# Side chains at a minibinder interface

Our target is a nucleotide modification associated domain-containing protein from Bacteroidota. The site is almost entirely helical, with hydrophobic patches set among polar and charged side chains.

Here is the target: MKDYGCAWRILRPASLTDQIFIKAQRIRTLQKLETKKVDEDEVSEFIGIVNYSTMALIQLELGAADQPDMSSNEVMAQYNKHALAAKSLMELKNHDYGEAWRDMRVSSLTDLILQKLLRVKQIENNQGKTIVSEGIEANFQDMINYALFALIHLKNQSQP

And here is our starting minibinder, 64 residues long: NRKGLTPKERNDLFGRLIGEALEDVAKSAAKKAKEEKDKDKKAFYKMMAFFAKAMAKIAKKPAN

Structure prediction before any mutation:
């Protein structure tokens, strides 16, 4: 595995939820600052949300490991599986709702991600120690897609 | 490019737009990785580039 390896395999899903929450909060802070350096930092945070949400989906399915336990091929296979599932969810919602996301502000997409995180945290708290994918999976998939939509908008804003 | 698209055409357009944005992220991250002296930050930029490219490939797949 690359320099970062698969050390994240030891993380419980709730830890990943908290990391995503920190990133979303940081994005809101950056949005208040109104400096041009903000766009690059926002992009970094949104891609972090994509990656950590994908890792959370892997951890929900496989459970946390006692130690890093995946080859790079296994990591890639799991990442691609969950990325494809999130894409499929987006395609289903897009079919039903058209292109409403195109008219949403980056700040609104950020707020929707925060809303999804609060819902996930509520479910995690109600389930105690045992965290199952039921009721949580779609929330992480939505967060991936909202972050990807935000990345499209940020790309468009950065062009002269 | 708005009105008159079928659902599949809209989804294919979205996938292309997402993929292009992620390819830009991957290029920028790879450039930053080459320039970065801090070992931990360099590894972060490499990871960012790697996964952005992977997600771009998925996003660009044709819709069903």
């Amino acid at each position: 595995m690359k320099d970062y390896g698969c050390a994240w395999r030891i993380l419980r899903p709730a830890s990943l939820t908290d990391q995503i929450f920190i990133k979303a909060q940081r994005i809101r802070t950056l949005q208040k600052l109104e400096t041009k350096k903000v766009d690059e930092d926002e992009v970094s945070e949104f891609i972090g949300i994509v990656n950590y949400s994908t890792m959370a989906l892997i951890q929900l399915e496989l459970g946390a490991a006692d130690q890093p336990d995946m080859s790079s091929n296994e990591v890639m296979a799991q990442y691609n599986k969950h990325a494809l599932a999130a894409k499929s969810l987006m395609e289903l919602k897009n079919h039903d709702y058209g292109e409403a996301w195109r008219d949403m502000r980056v700040s609104s997409l950020t707020d929707l991600i925060l809303q999804k995180l609060l819902r996930v945290k509520q479910i995690e708290n109600n389930q105690g120690k045992t965290i199952v994918s039921e009721g949580i999976e779609a929330n992480f998939q939505d967060m991936i897609n909202y972050a990807l939509f935000a990345l499209i908008h940020l790309k468009n804003q950065s062009q002269p | 490019n708005r009105k008159g698209l079928t659902p599949k055409e809209r989804n294919d357009l979205f996938g292309r737009l997402i993929g292009e944005a992620l390819e830009d992220v991957a290029k920028s991250a790879a450039k930053k990785a080459k320039e970065e002296k801090d070992k931990d930050k360099k590894a972060f930029y490499k990871m960012m580039a790697f996964f952005a490219k992977a997600m771009a490939k998925i996003a660009k797949k044709p819709a069903n």

Every structure and binding outcome here is a computational estimate, and none has been measured.

The binder presents two helices. On helix 1, I18 and L22 lie against target L148, while N11 and D24 make polar contacts. On helix 2, F51, A54 and M55 gather around target Y79.

## 1. A43G

As a variant of the starting design, A43G is predicted to be an equally effective binder. On binder helix 2, the alanine has no steady partner, and glycine only grazes target Y4, so there seems little to lose. We keep the starting design.

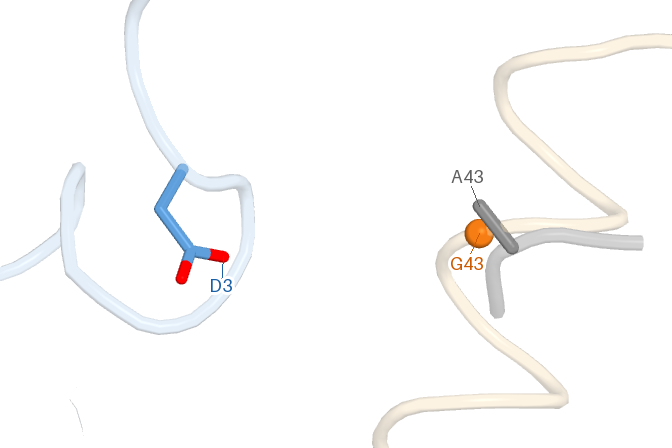
A43G is shown with target D3, the old side chain in gray, the new in orange and the target in blue. These views use one predicted model apiece and draw its polar contacts as dashes; the text follows the consensus of the predictions, so the two can differ.

## 2. L22Y/V25I

In this candidate, L22Y/V25I renders the modelled binder less sticky toward the target. On binder helix 1, Y22 keeps leucine's contact with target L148 and adds target V50. Position 25 goes from brushing target V43 to resting against target I47, V50 and L151.

But the pose shifts, and binder P7, R10 and L17 lose contacts. The added bulk may unseat the helix, though we cannot blame either edit alone. We keep neither.

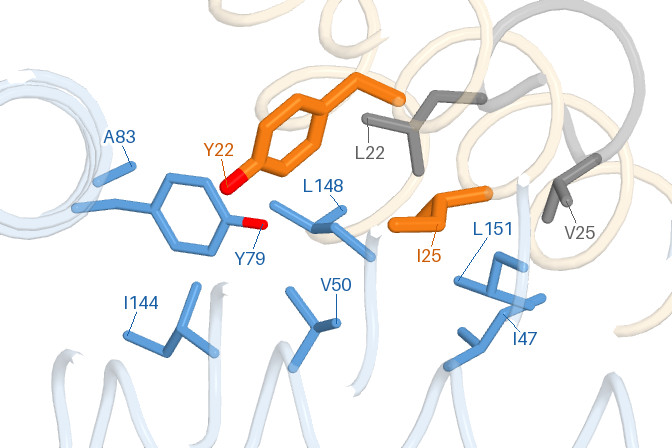
L22Y/V25I is shown among target I47, V50, L148 and L151.

## 3. M48N

With the starting design as the baseline, M48N raises predicted affinity. On binder helix 2, methionine touches target S44 and I47, whereas asparagine keeps only I47. Binder V25 and M47 gain contacts with target V43 and Y52 respectively, although binder L17 leaves target I152. Perhaps the shorter side chain lets its neighbors settle. We carry M48N forward.

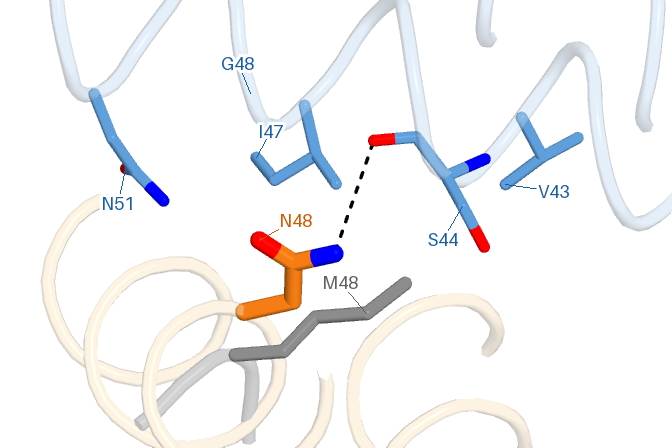
M48N appears with target S44, I47 and N51.

## 4. I18V

Next is the I18V variant, whose computed binding is on par with that of the best design so far. Both side chains reach from binder helix 1 to target L148 and I152, so the extra carbon looks dispensable. We stay with isoleucine.

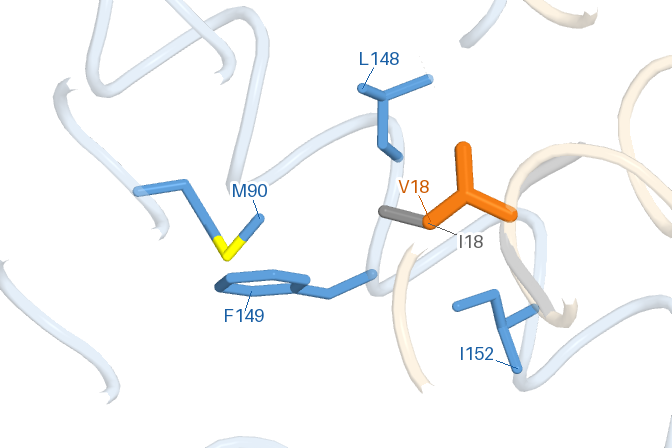
I18V appears with target M90, L148, F149 and I152.

## 5. N48H/N64Y

Under N48H/N64Y, predicted affinity goes down sharply. Binder position 48 trades contact with target I47 for a hydrogen bond to target N51, and binder F14, A21 and V25 lose contacts. The binder's terminal residue only skims target E91 either way. I suspect the rigid histidine ring fits poorly, but that edit is not tested alone. We drop both.

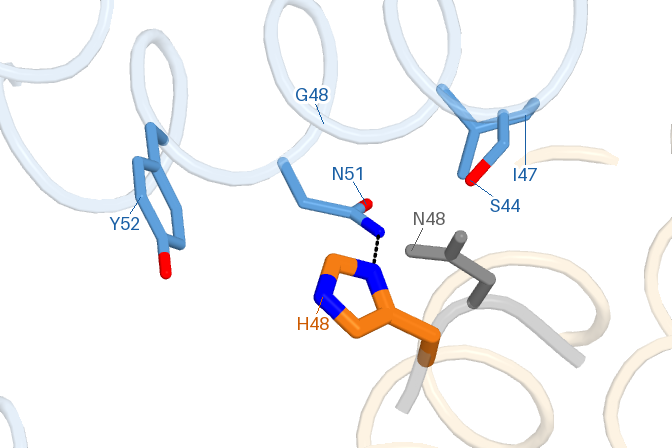
N48H is shown with target I47, N51 and Y52.

## 6. K32N/F44N

As a variant of the best design so far, K32N/F44N is expected to bind about equally well. On binder helix 1, position 32 switches from leaning on target E40 to hydrogen bonding with it. On helix 2, position 44 loses its contact with target S44. These effects may cancel, or both may be small. Neither edit is kept.

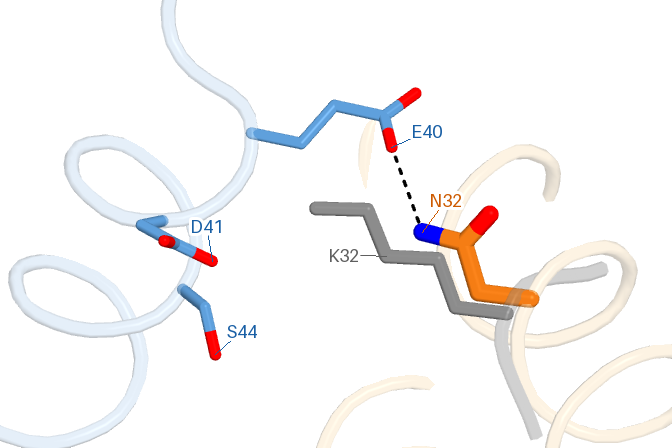
K32N is shown with target E40, D41 and S44.

## 7. R2K/I58G

Here, R2K/I58G renders the binder far less sticky in the prediction. Beforehand, binder loop residue R2 sits near the like-charged target R102, and I58 on helix 2 nestles against target N80, A83 and L84. Afterward, the binder cannot be placed reliably. Since lysine preserves the charge, losing isoleucine is the likelier cause, though this pair cannot establish that. We discard both.

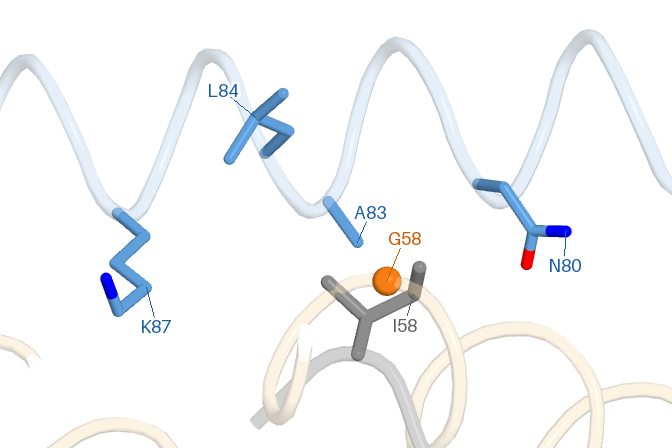
I58G appears with target N80, A83, L84 and K87.

## 8. L13Q/F50I

Against the best design so far, L13Q/F50I keeps predicted affinity at baseline. On binder helix 1, Q13 forms a hydrogen bond to target R102, which leucine scarcely reaches. On helix 2, F50 touches target M1, Y4 and M76, while isoleucine merely brushes M76. The ring seems expendable, at least alongside the new hydrogen bond. We take neither edit forward.

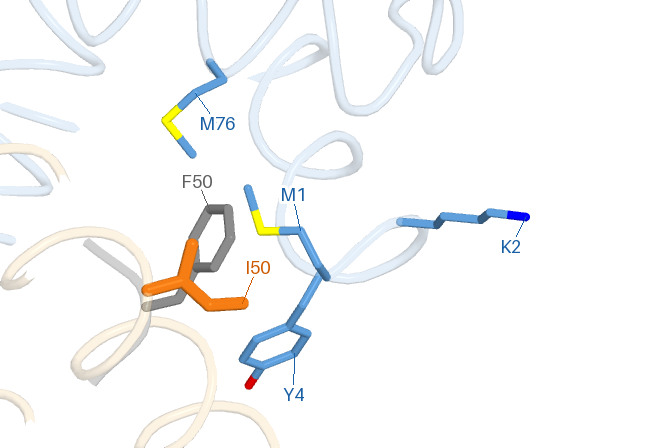
F50I appears with target M1, Y4 and M76.

## 9. I58G

Now we assess I58G alone, and its computed binding is far weaker than that of the best design so far. Glycine removes the side chain that meets target N80, A83 and L84, and again no reliable arrangement emerges. So this edit suffices for the damage, probably through lost hydrophobic contact, a more flexible helix, or both. Isoleucine stays.

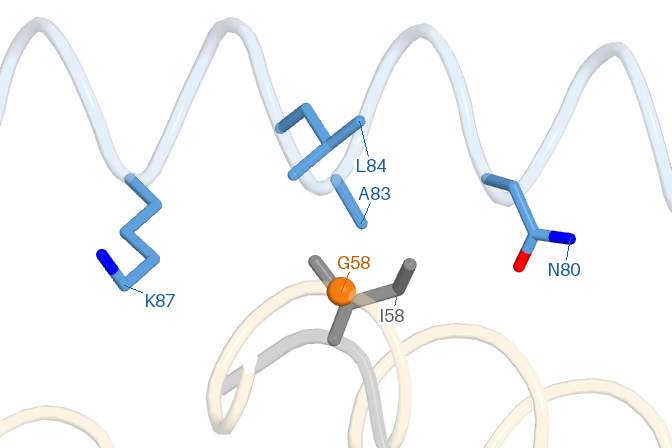
I58G is shown beside target N80, A83, L84 and K87.

## 10. K61L

Under K61L, predicted affinity holds steady. This binder loop residue hydrogen bonds to target K87 through its backbone, which leucine does too. That would explain why the side chain matters little. We retain lysine.

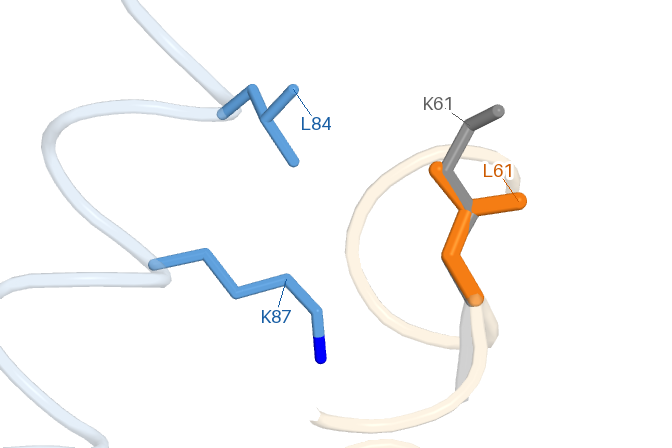
K61L is shown with target L84 and K87.

## 11. A54M

As a variant of the best design so far, A54M is predicted to be a weaker binder. Both residues touch target M76 and Y79 from binder helix 2. With methionine, however, binder F51 loses its backbone hydrogen bond to target Y79, and binder M47 leaves target Y52. The longer side chain may crowd a close fit, so alanine stays.

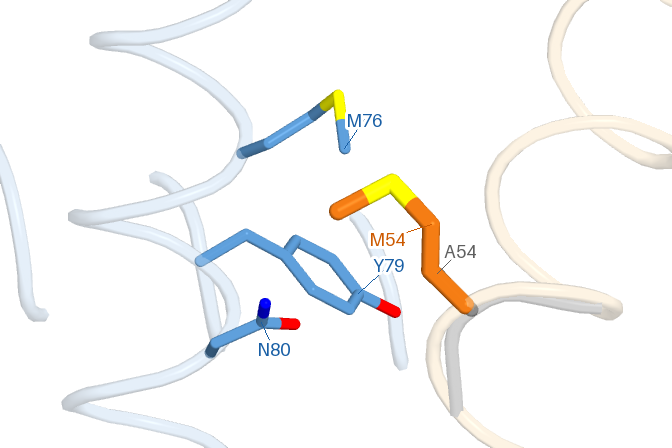
A54M appears with target M76, Y79 and N80.

## 12. F44W

In this candidate, F44W leaves the modelled binder no more or less sticky. On binder helix 2, the ring's contact moves from target S44 to G48, apparently exchanging one modest contact for another. We leave the edit behind.

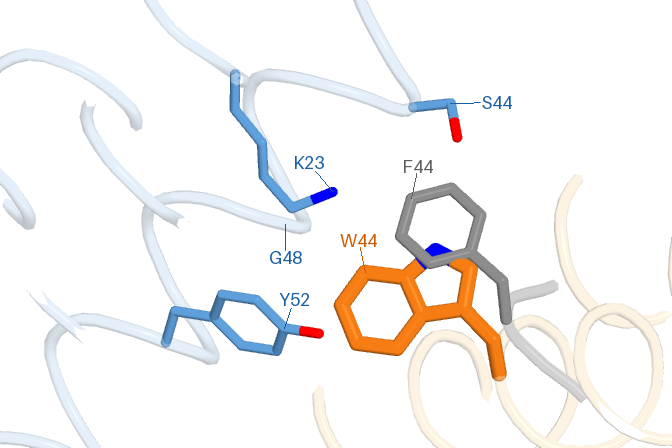
F44W appears with target K23, S44, G48 and Y52.

## 13. F44E/F50V

With the best design so far as the baseline, F44E/F50V raises predicted affinity. On binder helix 2, position 44 exchanges contact with target S44 for a salt bridge to target K23. Binder V50 keeps target Y4 but gives up target M1 and M76, and binder F51 picks up that M76 contact. Charge pairing is a plausible explanation, but the edits arrive together and share the credit. Both go forward.

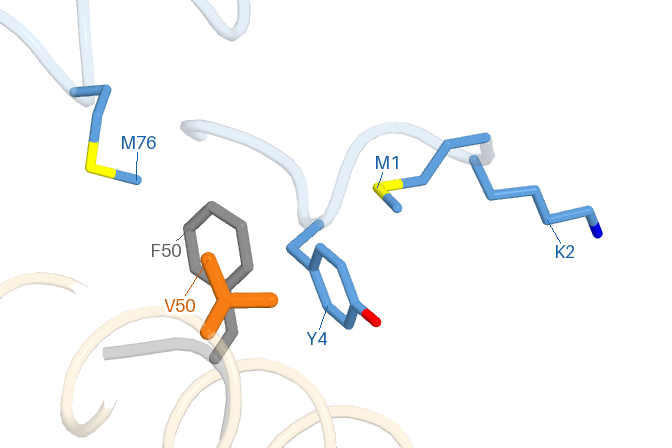
F50V is shown with target M1, Y4 and M76.

## 14. A52Y

We turn to A52Y, whose expected binding is far weaker than that of the best design so far. On binder helix 2, alanine simply rests against target I47. Tyrosine touches target I47, V50 and N51, hydrogen bonding to N51 and the I47 backbone.

Yet binder E44 loses its salt bridge, and binder A21 and V25 lose contacts. The large ring may act as a wedge, gaining locally at the wider interface's expense. We keep alanine.

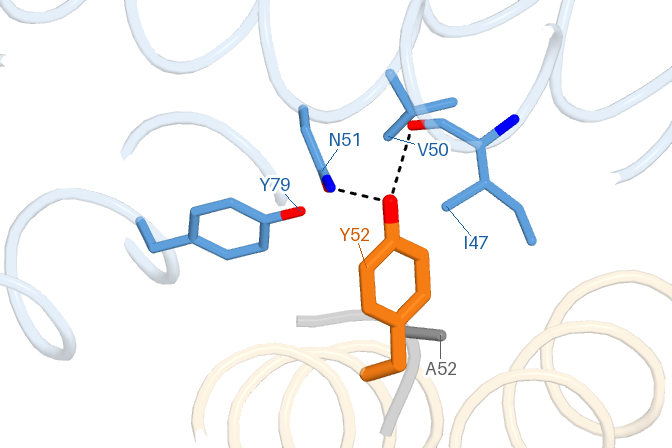
A52Y is shown among target I47, V50, N51 and Y79.

## 15. V50G

Under V50G, computed affinity goes down. On binder helix 2, valine lies against target Y4, while glycine hardly reaches target M76. Binder V25 and N48 also lose contacts, and binder E44 loses its salt bridge. Since phenylalanine, isoleucine and valine are all tolerated, this position may just need a side chain to support the helix. Valine stays.

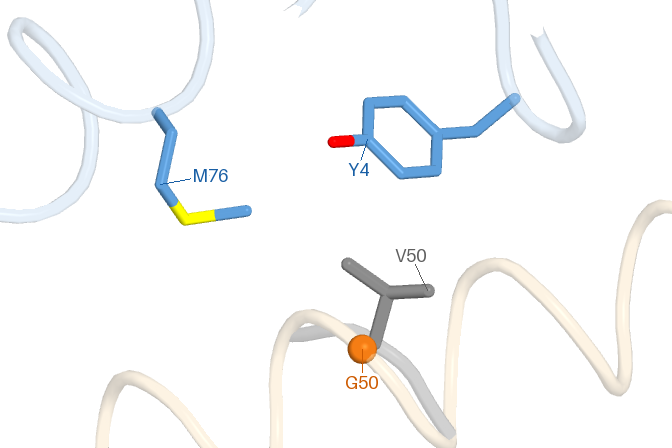
V50G appears with target Y4 and M76.

## 16. F14L

As a variant of the best design so far, F14L is predicted to be a stronger binder. On binder helix 1, phenylalanine touches target M90, F149 and I152. Leucine keeps the first two and exchanges I152 for target N94 and W101. Its smaller, branched shape may suit this largely hydrophobic patch better. We keep it.

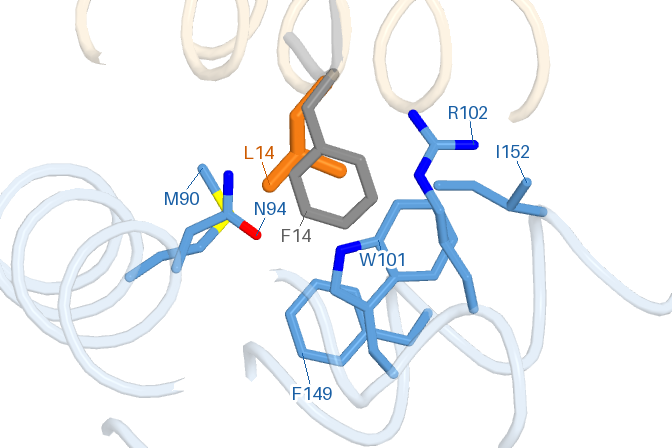
F14L appears with target M90, N94, W101, F149 and I152.

## What this target wants

The best design overall carries F14L/F44E/M48N/F50V and is predicted to bind far better than the start, with a confidently modelled interface.

Its sequence is: NRKGLTPKERNDLLGRLIGEALEDVAKSAAKKAKEEKDKDKKAEYKMNAVFAKAMAKIAKKPAN

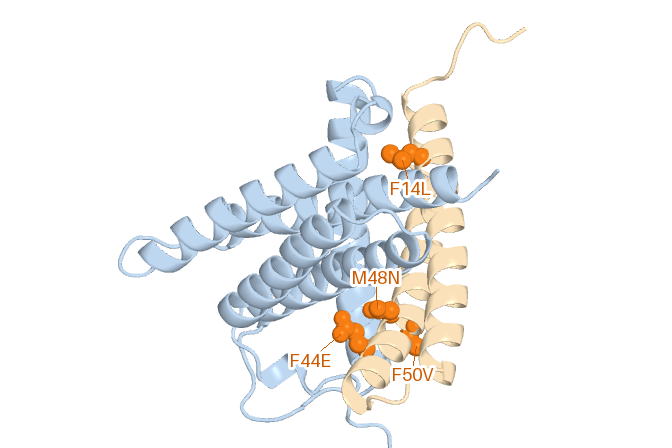
The final complex shows the target in pale blue and the binder in pale orange, with the F14L/F44E/M48N/F50V side chains as orange spheres.

So what do the predictions favor? On binder helix 1, they favor aliphatic side chains at 14, 18 and 22, covering the patch around target M90, L148 and I152. Flanking these, binder N11 hydrogen bonds to target E91 and N94, and binder D24 pairs with target K155.

On helix 2, they favor hydrophobic F51 and M55 against target Y79, and especially I58 against target N80, A83 and L84. They prefer compact asparagine at 48, beside target I47 and N51, and the combination of valine at 50 with glutamate at 44, facing target K23.

They disfavor glycine at binder positions 50 and 58, bulky replacements for the alanines at 52 and 54, and the pairs L22Y/V25I and N48H/N64Y. Above all, they warn against enlarging a side chain where the fit already seems close.